# Substitutions in a nanobody against an endonuclease

A tryptophan stood out in one loop of the target, an endonuclease, flanked by a lysine and an arginine. The surrounding site combined hydrophobic strand and helix residues with charged loops.

Target sequence: MGAVSTSLIEEARTIFSNLGYEVTDDGEELRAERKWRTVHVTTADPEQAATHGQLRCFVARAERAAEVRQRLLAAEPEYDWAVVSVDDDDYRVLHPDADVLPAP

Starting nanobody: EVQLVESGGGLVQAGGSLRLFCAASGFTSDHYISAWLRQAPGKRREWVADIFAGGTTNYADSVKDRFTISRDNAKNTVSLQMNSLKPEDTAIYFCARFLFYVVLLGLEDSENLKYWGQGTQVTVSS

Predicted starting complex, target first:
Amino acid sequence: MGAVSTSLIEEARTIFSNLGYEVTDDGEELRAERKWRTVHVTTADPEQAATHGQLRCFVARAERAAEVRQRLLAAEPEYDWAVVSVDDDDYRVLHPDADVLPAP
Amino acid sequence: EVQLVESGGGLVQAGGSLRLFCAASGFTSDHYISAWLRQAPGKRREWVADIFAGGTTNYADSVKDRFTISRDNAKNTVSLQMNSLKPEDTAIYFCARFLFYVVLLGLEDSENLKYWGQGTQVTVSS
Repeated sequence: MGAVSTSLIEEARTIFSNLGYEVTDDGEELRAERKWRTVHVTTADPEQAATHGQLRCFVARAERAAEVRQRLLAAEPEYDWAVVSVDDDDYRVLHPDADVLPAP
Repeated sequence: EVQLVESGGGLVQAGGSLRLFCAASGFTSDHYISAWLRQAPGKRREWVADIFAGGTTNYADSVKDRFTISRDNAKNTVSLQMNSLKPEDTAIYFCARFLFYVVLLGLEDSENLKYWGQGTQVTVSS
């Protein structure tokens, strides 16, 4: 069976599921829940994404992740955020105050 | 230099109250989550409560409705009001600060927390 490239949102679903989240669809986004925490997960650009919630994770391909981070830094949103950079089924986490962080 | 200093611990009878304080200095970012953790003798460190940069609070089930976390930005302090204390609340209480990625990856229980204080002892007698 030939495989079409897995969509970025489906890679995000896998990442959060492997981290122990219960992941459900929420319109164009994912809702990832673990214990008392809800993370809203999106592949949209920061300017196009919803702004509700307290914890938002932006998932992007590796070649775009730094750009997404810079746009979030400029926007100074009221929610807490991180960028998940996806590369060949691996990922890295980018944060406002830190360089690329290792995946678990 | 970055510091977190806890205070307010002590000995209290069951049913009593205490208020803990965490003074922070030297932090240059406002993206940190502030948290209280505790460690009872012979047990692993346990998350108690946290307050996010936007002000939303979260509590462990074991302390919900009895403990209240709050923040005073003018004094650069975070506090924990502990009511209806039980002997099982006896522990060393630590305040900590960590970035959202720590929460995202489930690392808040890790020995890798970068910023945390020396702790303050709370002892609840029966």

All structures and binding outcomes here were computed predictions, not measurements. Numbering ran sequentially along each chain, rather than by an antibody scheme. Each mutant was made from the template, the best design so far, and residues belong to the nanobody unless marked as the target's.

## 1. Thr56Glu/Tyr101Asn/Val103Asn

Thr56 in CDR2 touched target Gln54. In CDR3, Tyr101 lay against target His95 and Leu101, and Val103 against target Arg37. This mutant was predicted to be a far weaker binder than the template. It could not be placed reliably on the target, perhaps because the asparagines removed nonpolar surface from CDR3.

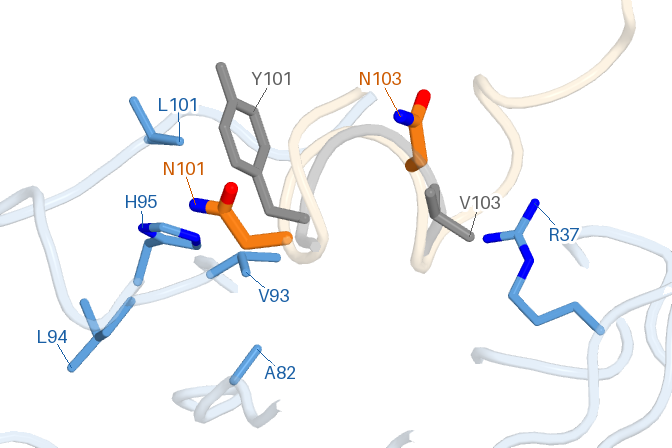
Tyr101Asn and Val103Asn near target Arg37, His95 and Leu101, with old side chains gray, new ones orange and target residues blue. Dashes in these pictures mark polar contacts in a single prediction; the description keeps to bonds found in a majority of the models.

## 2. Leu99Phe/Leu104Ile

In CDR3, Leu99 touched target His95, while Leu104 met target Phe16 and Val93 and made a backbone hydrogen bond to target Tyr21. The pair was a predicted gain for binding and became the template.

Phe99 additionally reached target Asp97 and Val100, Ile104 kept the leucine's contacts, and Gly54 gained a backbone hydrogen bond to target Asp80. Either the broader ring or isoleucine's different branching could have improved the fit.

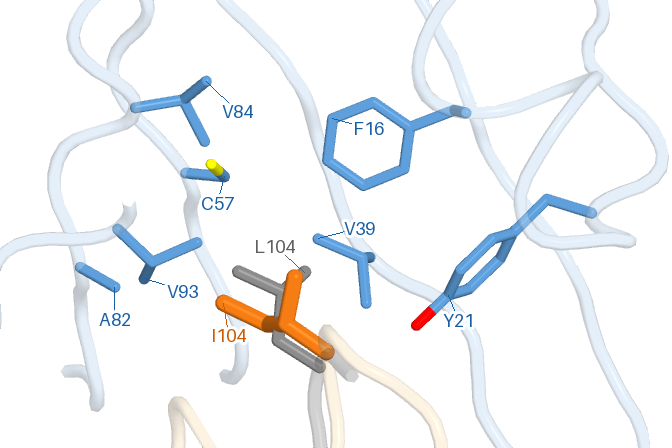
Leu104Ile among target Phe16, Tyr21 and Val93.

## 3. His31Tyr/Tyr101Ser

His31 in CDR1 rested on target Pro96, and Tyr101 on target Val93 and His95. The substitutions were expected to leave the complex about as stable, and the template stayed.

Tyr31 added target Leu73 and His95, Ser101 kept only target Val93, and Ser29 lost target Asp97. Packing gained at position 31 may have offset the losses.

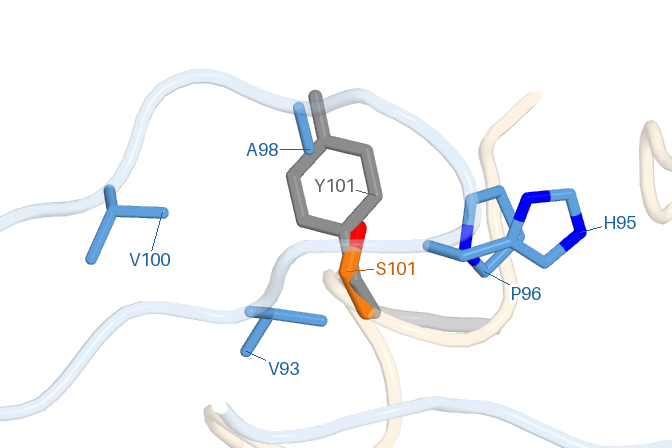
Tyr101Ser beside target Val93 and His95.

## 4. Tyr32Ile/Thr56His

Tyr32 in CDR1 had no lasting target contact, and Thr56 touched target Gln54. Modelled binding after the substitutions was weaker, so neither was kept.

His56 packed against and hydrogen-bonded to target Gln54, Ile32 stayed clear of the target, and Leu105 lost target Val93. Tyr32 may have supported the binding loops, though the contacts did not establish a cause.

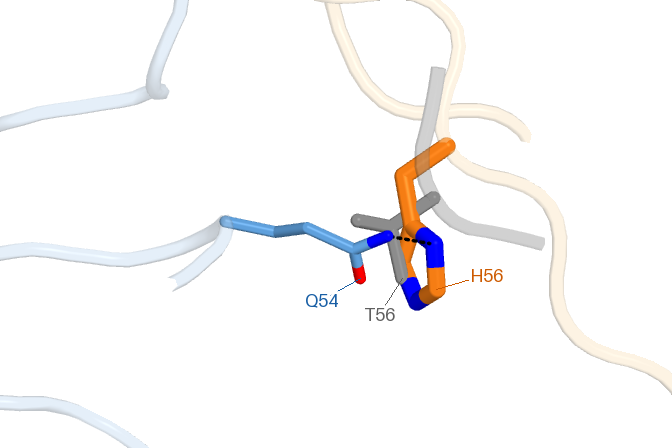
Thr56His next to target Gln54.

## 5. Gly55Asn/Tyr115Gln

Gly55 in CDR2 had no regular partner, while Tyr115 in CDR3 lay on target Pro102. The model indicated a weakened interface, and the template was retained.

Neither new residue engaged the target. Ile104 gained target Cys57, but Ser29 lost target Asp97. Aromatic rings stack well on proline and glycine permits tight turns, so either substitution could have been costly.

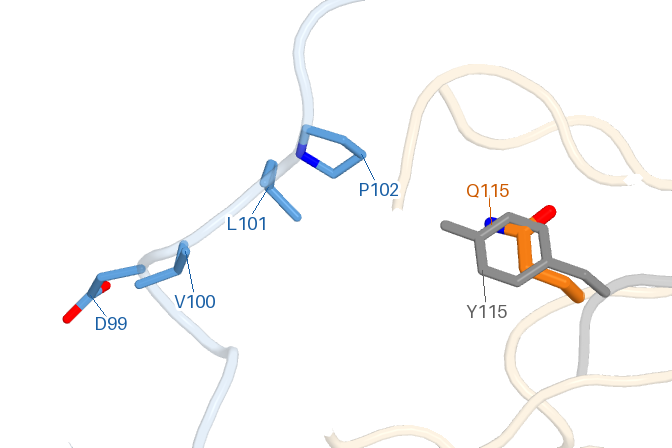
Tyr115Gln near target Leu101 and Pro102.

## 6. His31Asn/Ile104Leu

His31 touched target Pro96, and Ile104 contacted target Phe16, Tyr21 and Val93. This pair seemed to hurt predicted binding and was dropped.

Asn31 only grazed the proline, Leu104 kept the same partners, and Tyr115 lost target Pro102. Reduced packing on the prolines was a plausible cause, as was a subtler shape preference at position 104.

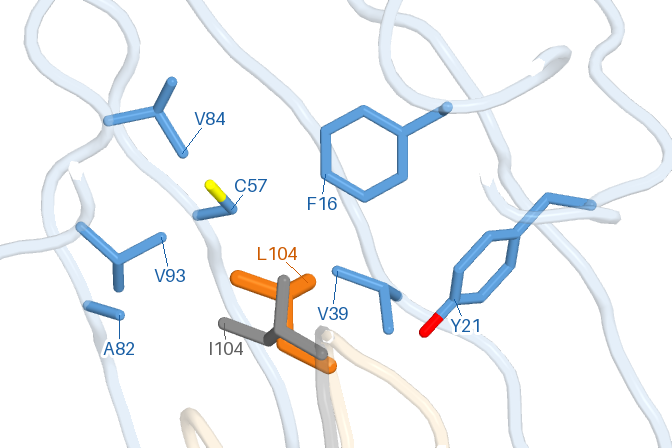
Ile104Leu among target Phe16, Tyr21 and Val93.

## 7. Asp30Ser/Gly54Phe/Ser110Asp

Gly54 in CDR2 made a backbone hydrogen bond to target Asp80. Asp30 in CDR1 and Ser110 in CDR3 had no persistent contacts. The mutant was predicted to be a stronger binder and became the template.

Phe54 kept the bond and packed along target Glu78, Tyr79 and Asp80, while Ser30 and Asp110 remained unengaged. Ile104 gained packing on target Cys57, and Glu108 on target Arg37. The ring's coverage of a target loop offered an explanation, but relocating a negative charge might also have helped.

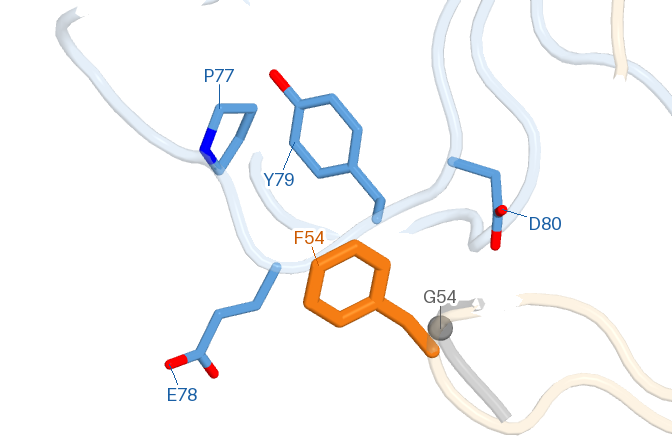
Gly54Phe beside target Glu78, Tyr79 and Asp80.

## 8. Tyr101Trp/Ile104Asp

Tyr101 touched target Val93 and Leu101. Ile104 sat against target Phe16, Val39 and Cys57, with its backbone bond to target Tyr21. The pair was a large computed loss for binding and was discarded.

No dependable bound arrangement emerged. Burying aspartate's charge among nonpolar residues was probably costly, and tryptophan's bulk may have added strain.

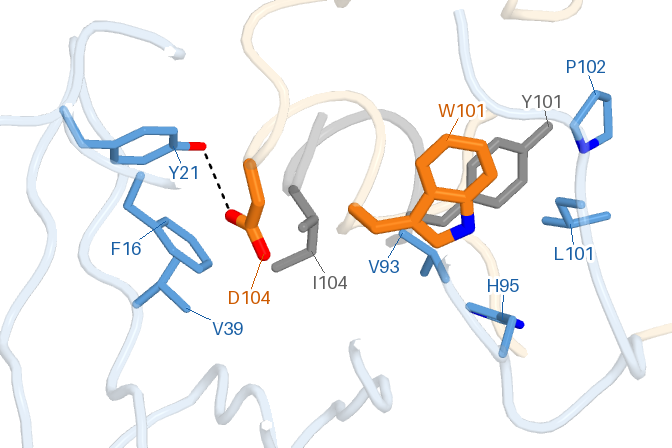
Ile104Asp and Tyr101Trp with target Phe16, Val39, Val93 and Leu101.

## 9. Phe54Gly/Tyr101Ser

Phe54 covered target Glu78 through Asp80, and Tyr101 met target Val93 and Leu101. The substitutions were expected to weaken the complex, and the template stood.

Gly54 retained only the backbone bond, and Ser101 only target Val93. Packing also disappeared between Phe100 and target Val39, Ile104 and target Cys57, and Glu108 and target Arg37. Removing both rings apparently loosened the wider interface.

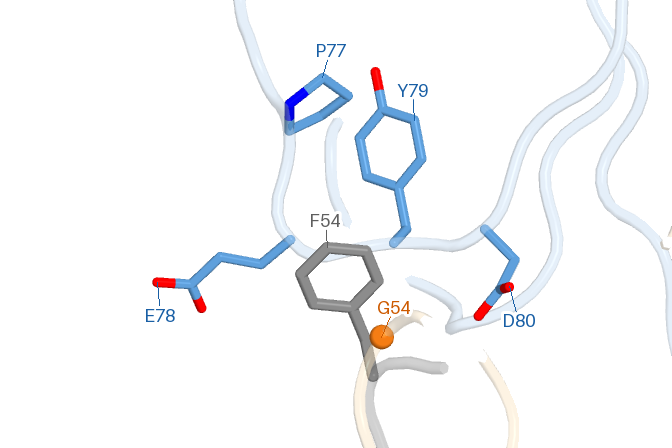
Phe54Gly alongside target Pro77 through Asp80.

## 10. Phe52Val/Leu105Lys

Phe52 in CDR2 lay against target Arg37, Leu55 and Asp80, and Leu105 in CDR3 against target Val93. Predicted binding after these substitutions was much weaker, and neither was kept.

Val52 merely brushed target Arg37, Gln54 and Asp80, and Lys105 scarcely reached target Leu19 and Tyr91. Valine was probably too short, and lysine poorly suited to a hydrophobic surface.

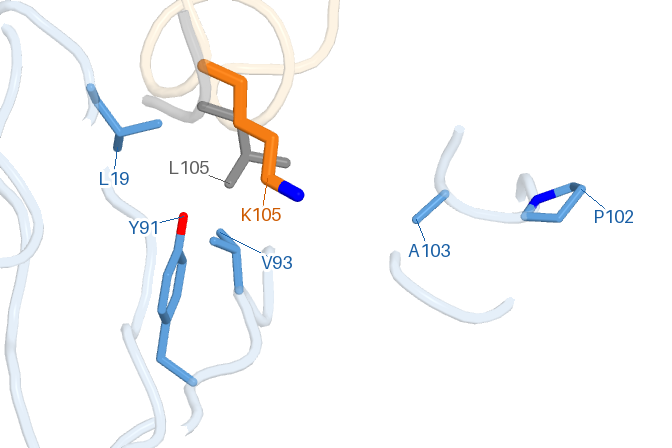
Leu105Lys near target Leu19, Tyr91 and Val93.

## 11. Phe54Gly/Phe100Leu

Phe54 lay along target Glu78 through Asp80, while Phe100 in CDR3 nestled among target Val39, Leu55, Asp80, Trp81 and Ala82. The model left the interface about as strong, and the template was unchanged.

Gly54 kept the backbone bond, and Leu100 held target Leu55 and Trp81. Phe52 lost packing on target Leu55, and Glu108 on target Arg37. The thinner contacts did not explain the tie. Either leucine compensated somehow, or Phe54 mattered less than its contacts suggested.

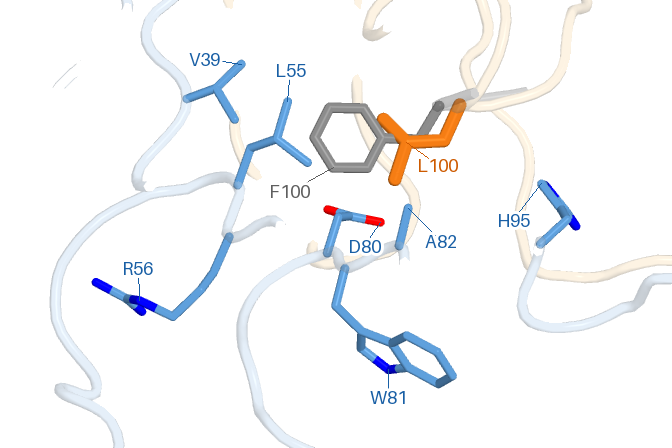
Phe100Leu among target Val39, Leu55, Trp81 and Ala82.

## 12. Phe52Asn/Phe54Pro/Gly55Lys

Phe52 touched target Arg37, Leu55 and Asp80, Phe54 covered target Glu78 through Asp80, and Gly55 had no steady partner. The combination seemed to hurt predicted binding badly and was dropped.

Asn52 contacted only target Asp80, hydrogen-bonding to it. Pro54 kept target Glu78 and Tyr79, and Lys55 found no partner. Positions 53 and 54 lost their backbone bonds to target Asp80, and Glu108 its packing on target Arg37. Proline lacks an amide hydrogen, which may have helped undo the backbone pairing.

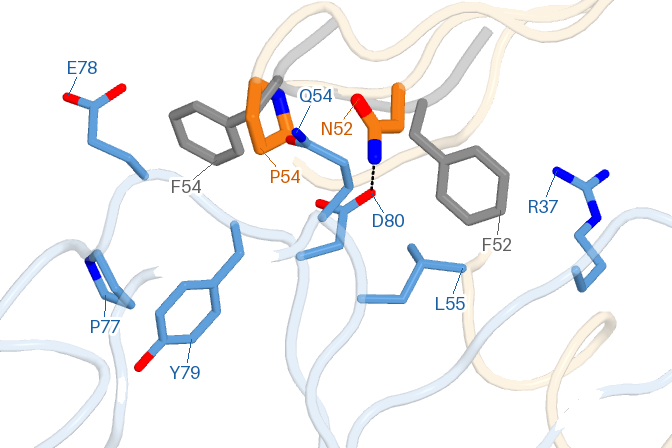
Phe54Pro and Phe52Asn near target Arg37, Leu55, Tyr79 and Asp80.

## 13. Phe54Gly/Ile104Leu

Phe54 rested on target Glu78 through Asp80, and Ile104 on target Phe16, Val39 and Cys57. This mutant was computed to be a weaker binder, so the template remained.

Both backbone bonds survived, but Gly54 lost the ring's packing and Leu104 lost target Cys57. Phe99 gained target Asp97, while Phe100, Tyr101 and Glu108 shed packing. Together with mutants 6 and 11, this suggested a preference for isoleucine at 104, although it was never tested alone.

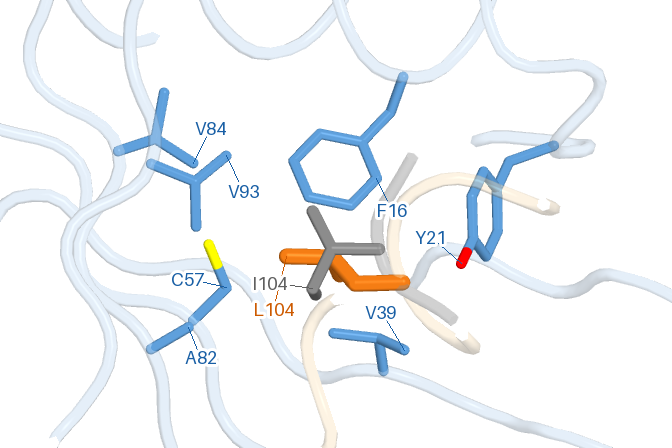
Ile104Leu with target Phe16, Val39 and Cys57.

## 14. Gly55Asp/Phe100Lys/Tyr101Gly

Gly55 had no lasting contact, Phe100 occupied the patch around target Val39, Leu55 and Trp81, and Tyr101 touched target Val93 and Leu101. The set was a large predicted loss for binding and was discarded.

The binding position was too uncertain to assign contacts. Trading adjacent rings for a charge and a flexible glycine probably dismantled CDR3's hydrophobic face.

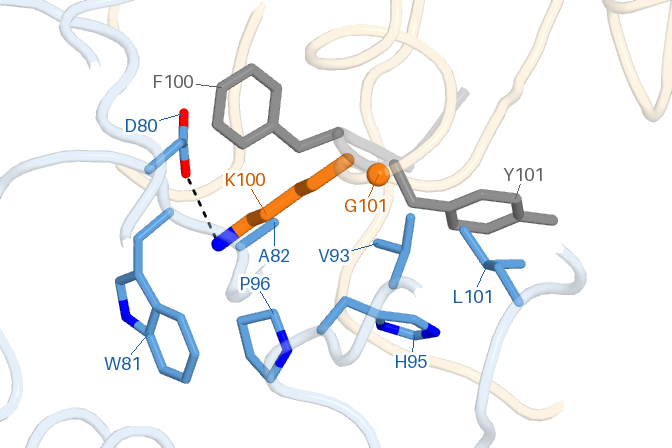
Phe100Lys and Tyr101Gly near target Trp81, Ala82, Val93 and Leu101.

## 15. Phe100Tyr/Ile104Trp

Phe100 and Ile104 occupied neighboring hydrophobic patches, around target Trp81 and Phe16 respectively, and shared target Val39. The substitutions were expected to weaken the complex greatly and were not kept.

No trustworthy placement was found. There may have been too little room for tryptophan, or no partner for a buried tyrosine hydroxyl.

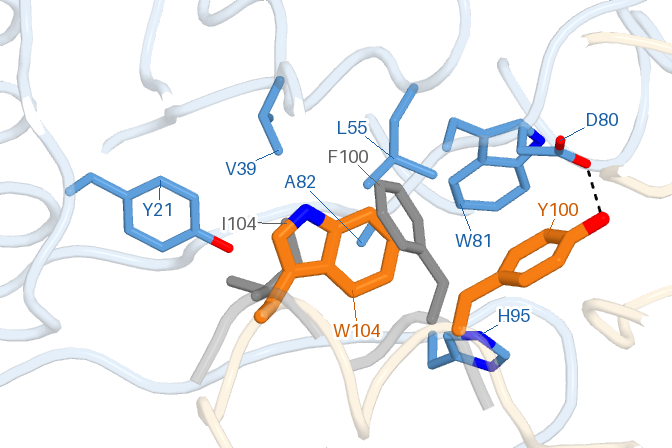
Ile104Trp and Phe100Tyr with target Tyr21, Val39, Leu55 and Trp81.

## 16. Asn58Tyr/Asp109Tyr

Asn58 in CDR2 touched target Trp36, and Asp109 in CDR3 formed a salt bridge with target Lys35. Modelled binding afterward was far weaker, and the template stayed.

Tyr58 spread across target Trp36, Arg37 and Leu55, but Tyr109 hardly met the lysine. Phe54 lost packing on target Asp80, and Ile104 on target Cys57. The broken salt bridge, or crowding by Tyr58, may have outweighed the added contact.

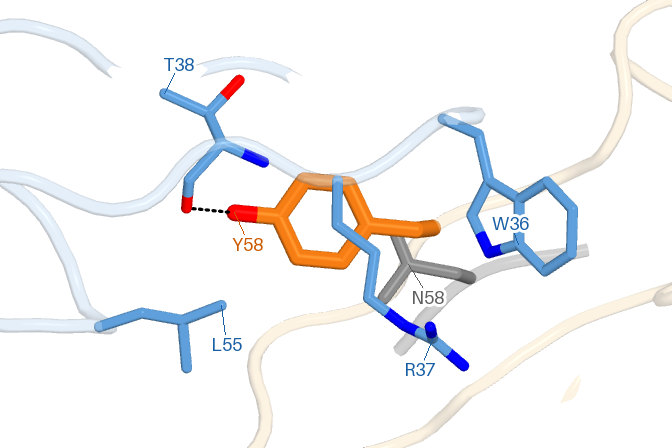
Asn58Tyr beside target Trp36, Arg37 and Leu55.

## 17. Tyr101Phe/Asp109Leu

Tyr101 touched target Val93 and Leu101, and Asp109 paired with target Lys35. The model indicated a greatly weakened interface, and the mutant was dropped.

Phe101 met target Val93 and His95, and Leu109 made no steady contact. Ile104 lost packing on target Cys57, and Glu108 on target Arg37. Another large loss without Asp109 pointed to its salt bridge, although tyrosine's hydroxyl could also have mattered.

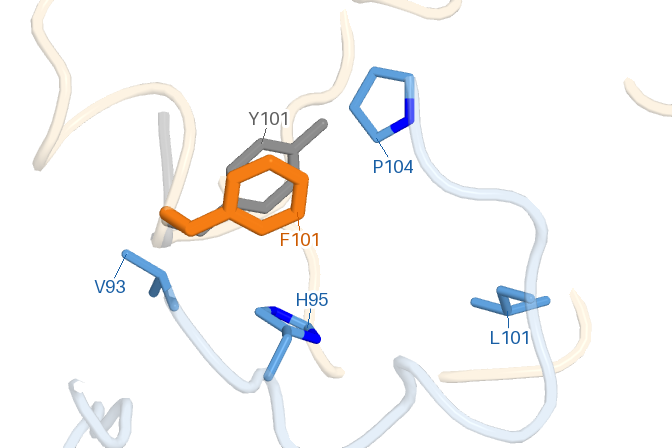
Tyr101Phe near target Val93, His95 and Leu101.

## 18. His31Tyr/Thr56Glu

His31 rested on target Pro96, while Thr56 touched and hydrogen-bonded to target Gln54. The pair seemed to help predicted binding and became the template.

Tyr31 covered target Pro96 and Asp97. Glu56 still touched target Gln54 without the hydrogen bond, and Glu108 lost packing on target Arg37. The larger ring may have supplied a benefit that Tyr101Ser masked in mutant 3, but Glu56 could have contributed too. Its presence here suggested that mutant 1 had suffered mainly from its CDR3 substitutions.

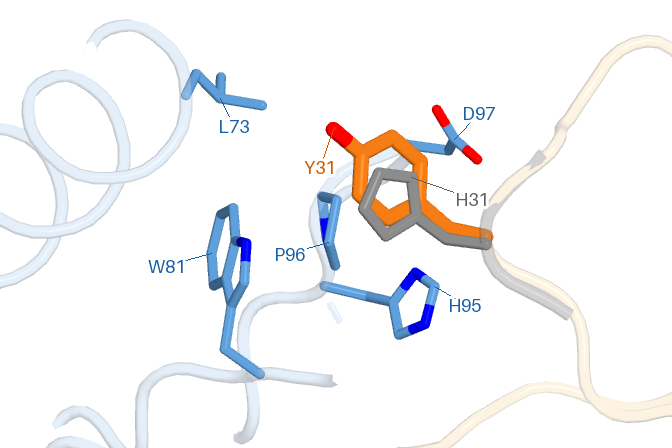
His31Tyr beside target His95, Pro96 and Asp97.

## The final design

Mutant 18 was the best overall, predicted to bind far better than the start, with a confidently modelled interface. It carried Asp30Ser/His31Tyr/Gly54Phe/Thr56Glu/Leu99Phe/Leu104Ile/Ser110Asp.

Final sequence: EVQLVESGGGLVQAGGSLRLFCAASGFTSSYYISAWLRQAPGKRREWVADIFAFGETNYADSVKDRFTISRDNAKNTVSLQMNSLKPEDTAIYFCARFFFYVVILGLEDDENLKYWGQGTQVTVSS

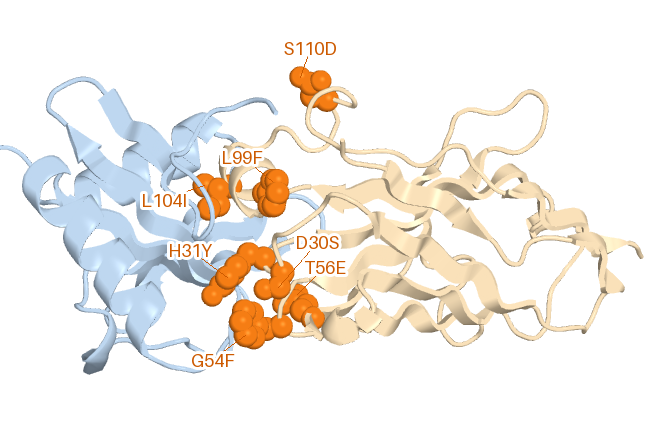
The final complex, with the target pale blue, the nanobody pale orange and side chains that differ from the start as orange spheres.

## What the target wanted

Because substitutions always came in groups, preferences at single positions remained inferences. The predictions favored a hydrophobic CDR3 face: phenylalanine or possibly leucine at 100 against target Leu55 and Trp81, isoleucine at 104 against target Phe16, and Tyr101 and Leu105 over target Val93. Around it they favored aromatic residues at 31 and 99, by target His95 through Asp97, and at 52 and perhaps 54, with the CDR2 backbone free to bond to target Asp80.

They also favored acidic partners for the basic residues flanking target Trp36, which itself rested against Trp47 and Asn58. Asp109 paired with target Lys35, while Asp50 and Glu108, neither of them varied, paired with target Arg37.

The predictions argued against charges at 100, 104 or 105, enlarging 100 and 104 together, small residues at 52, proline at 54, and removing the acid at 109.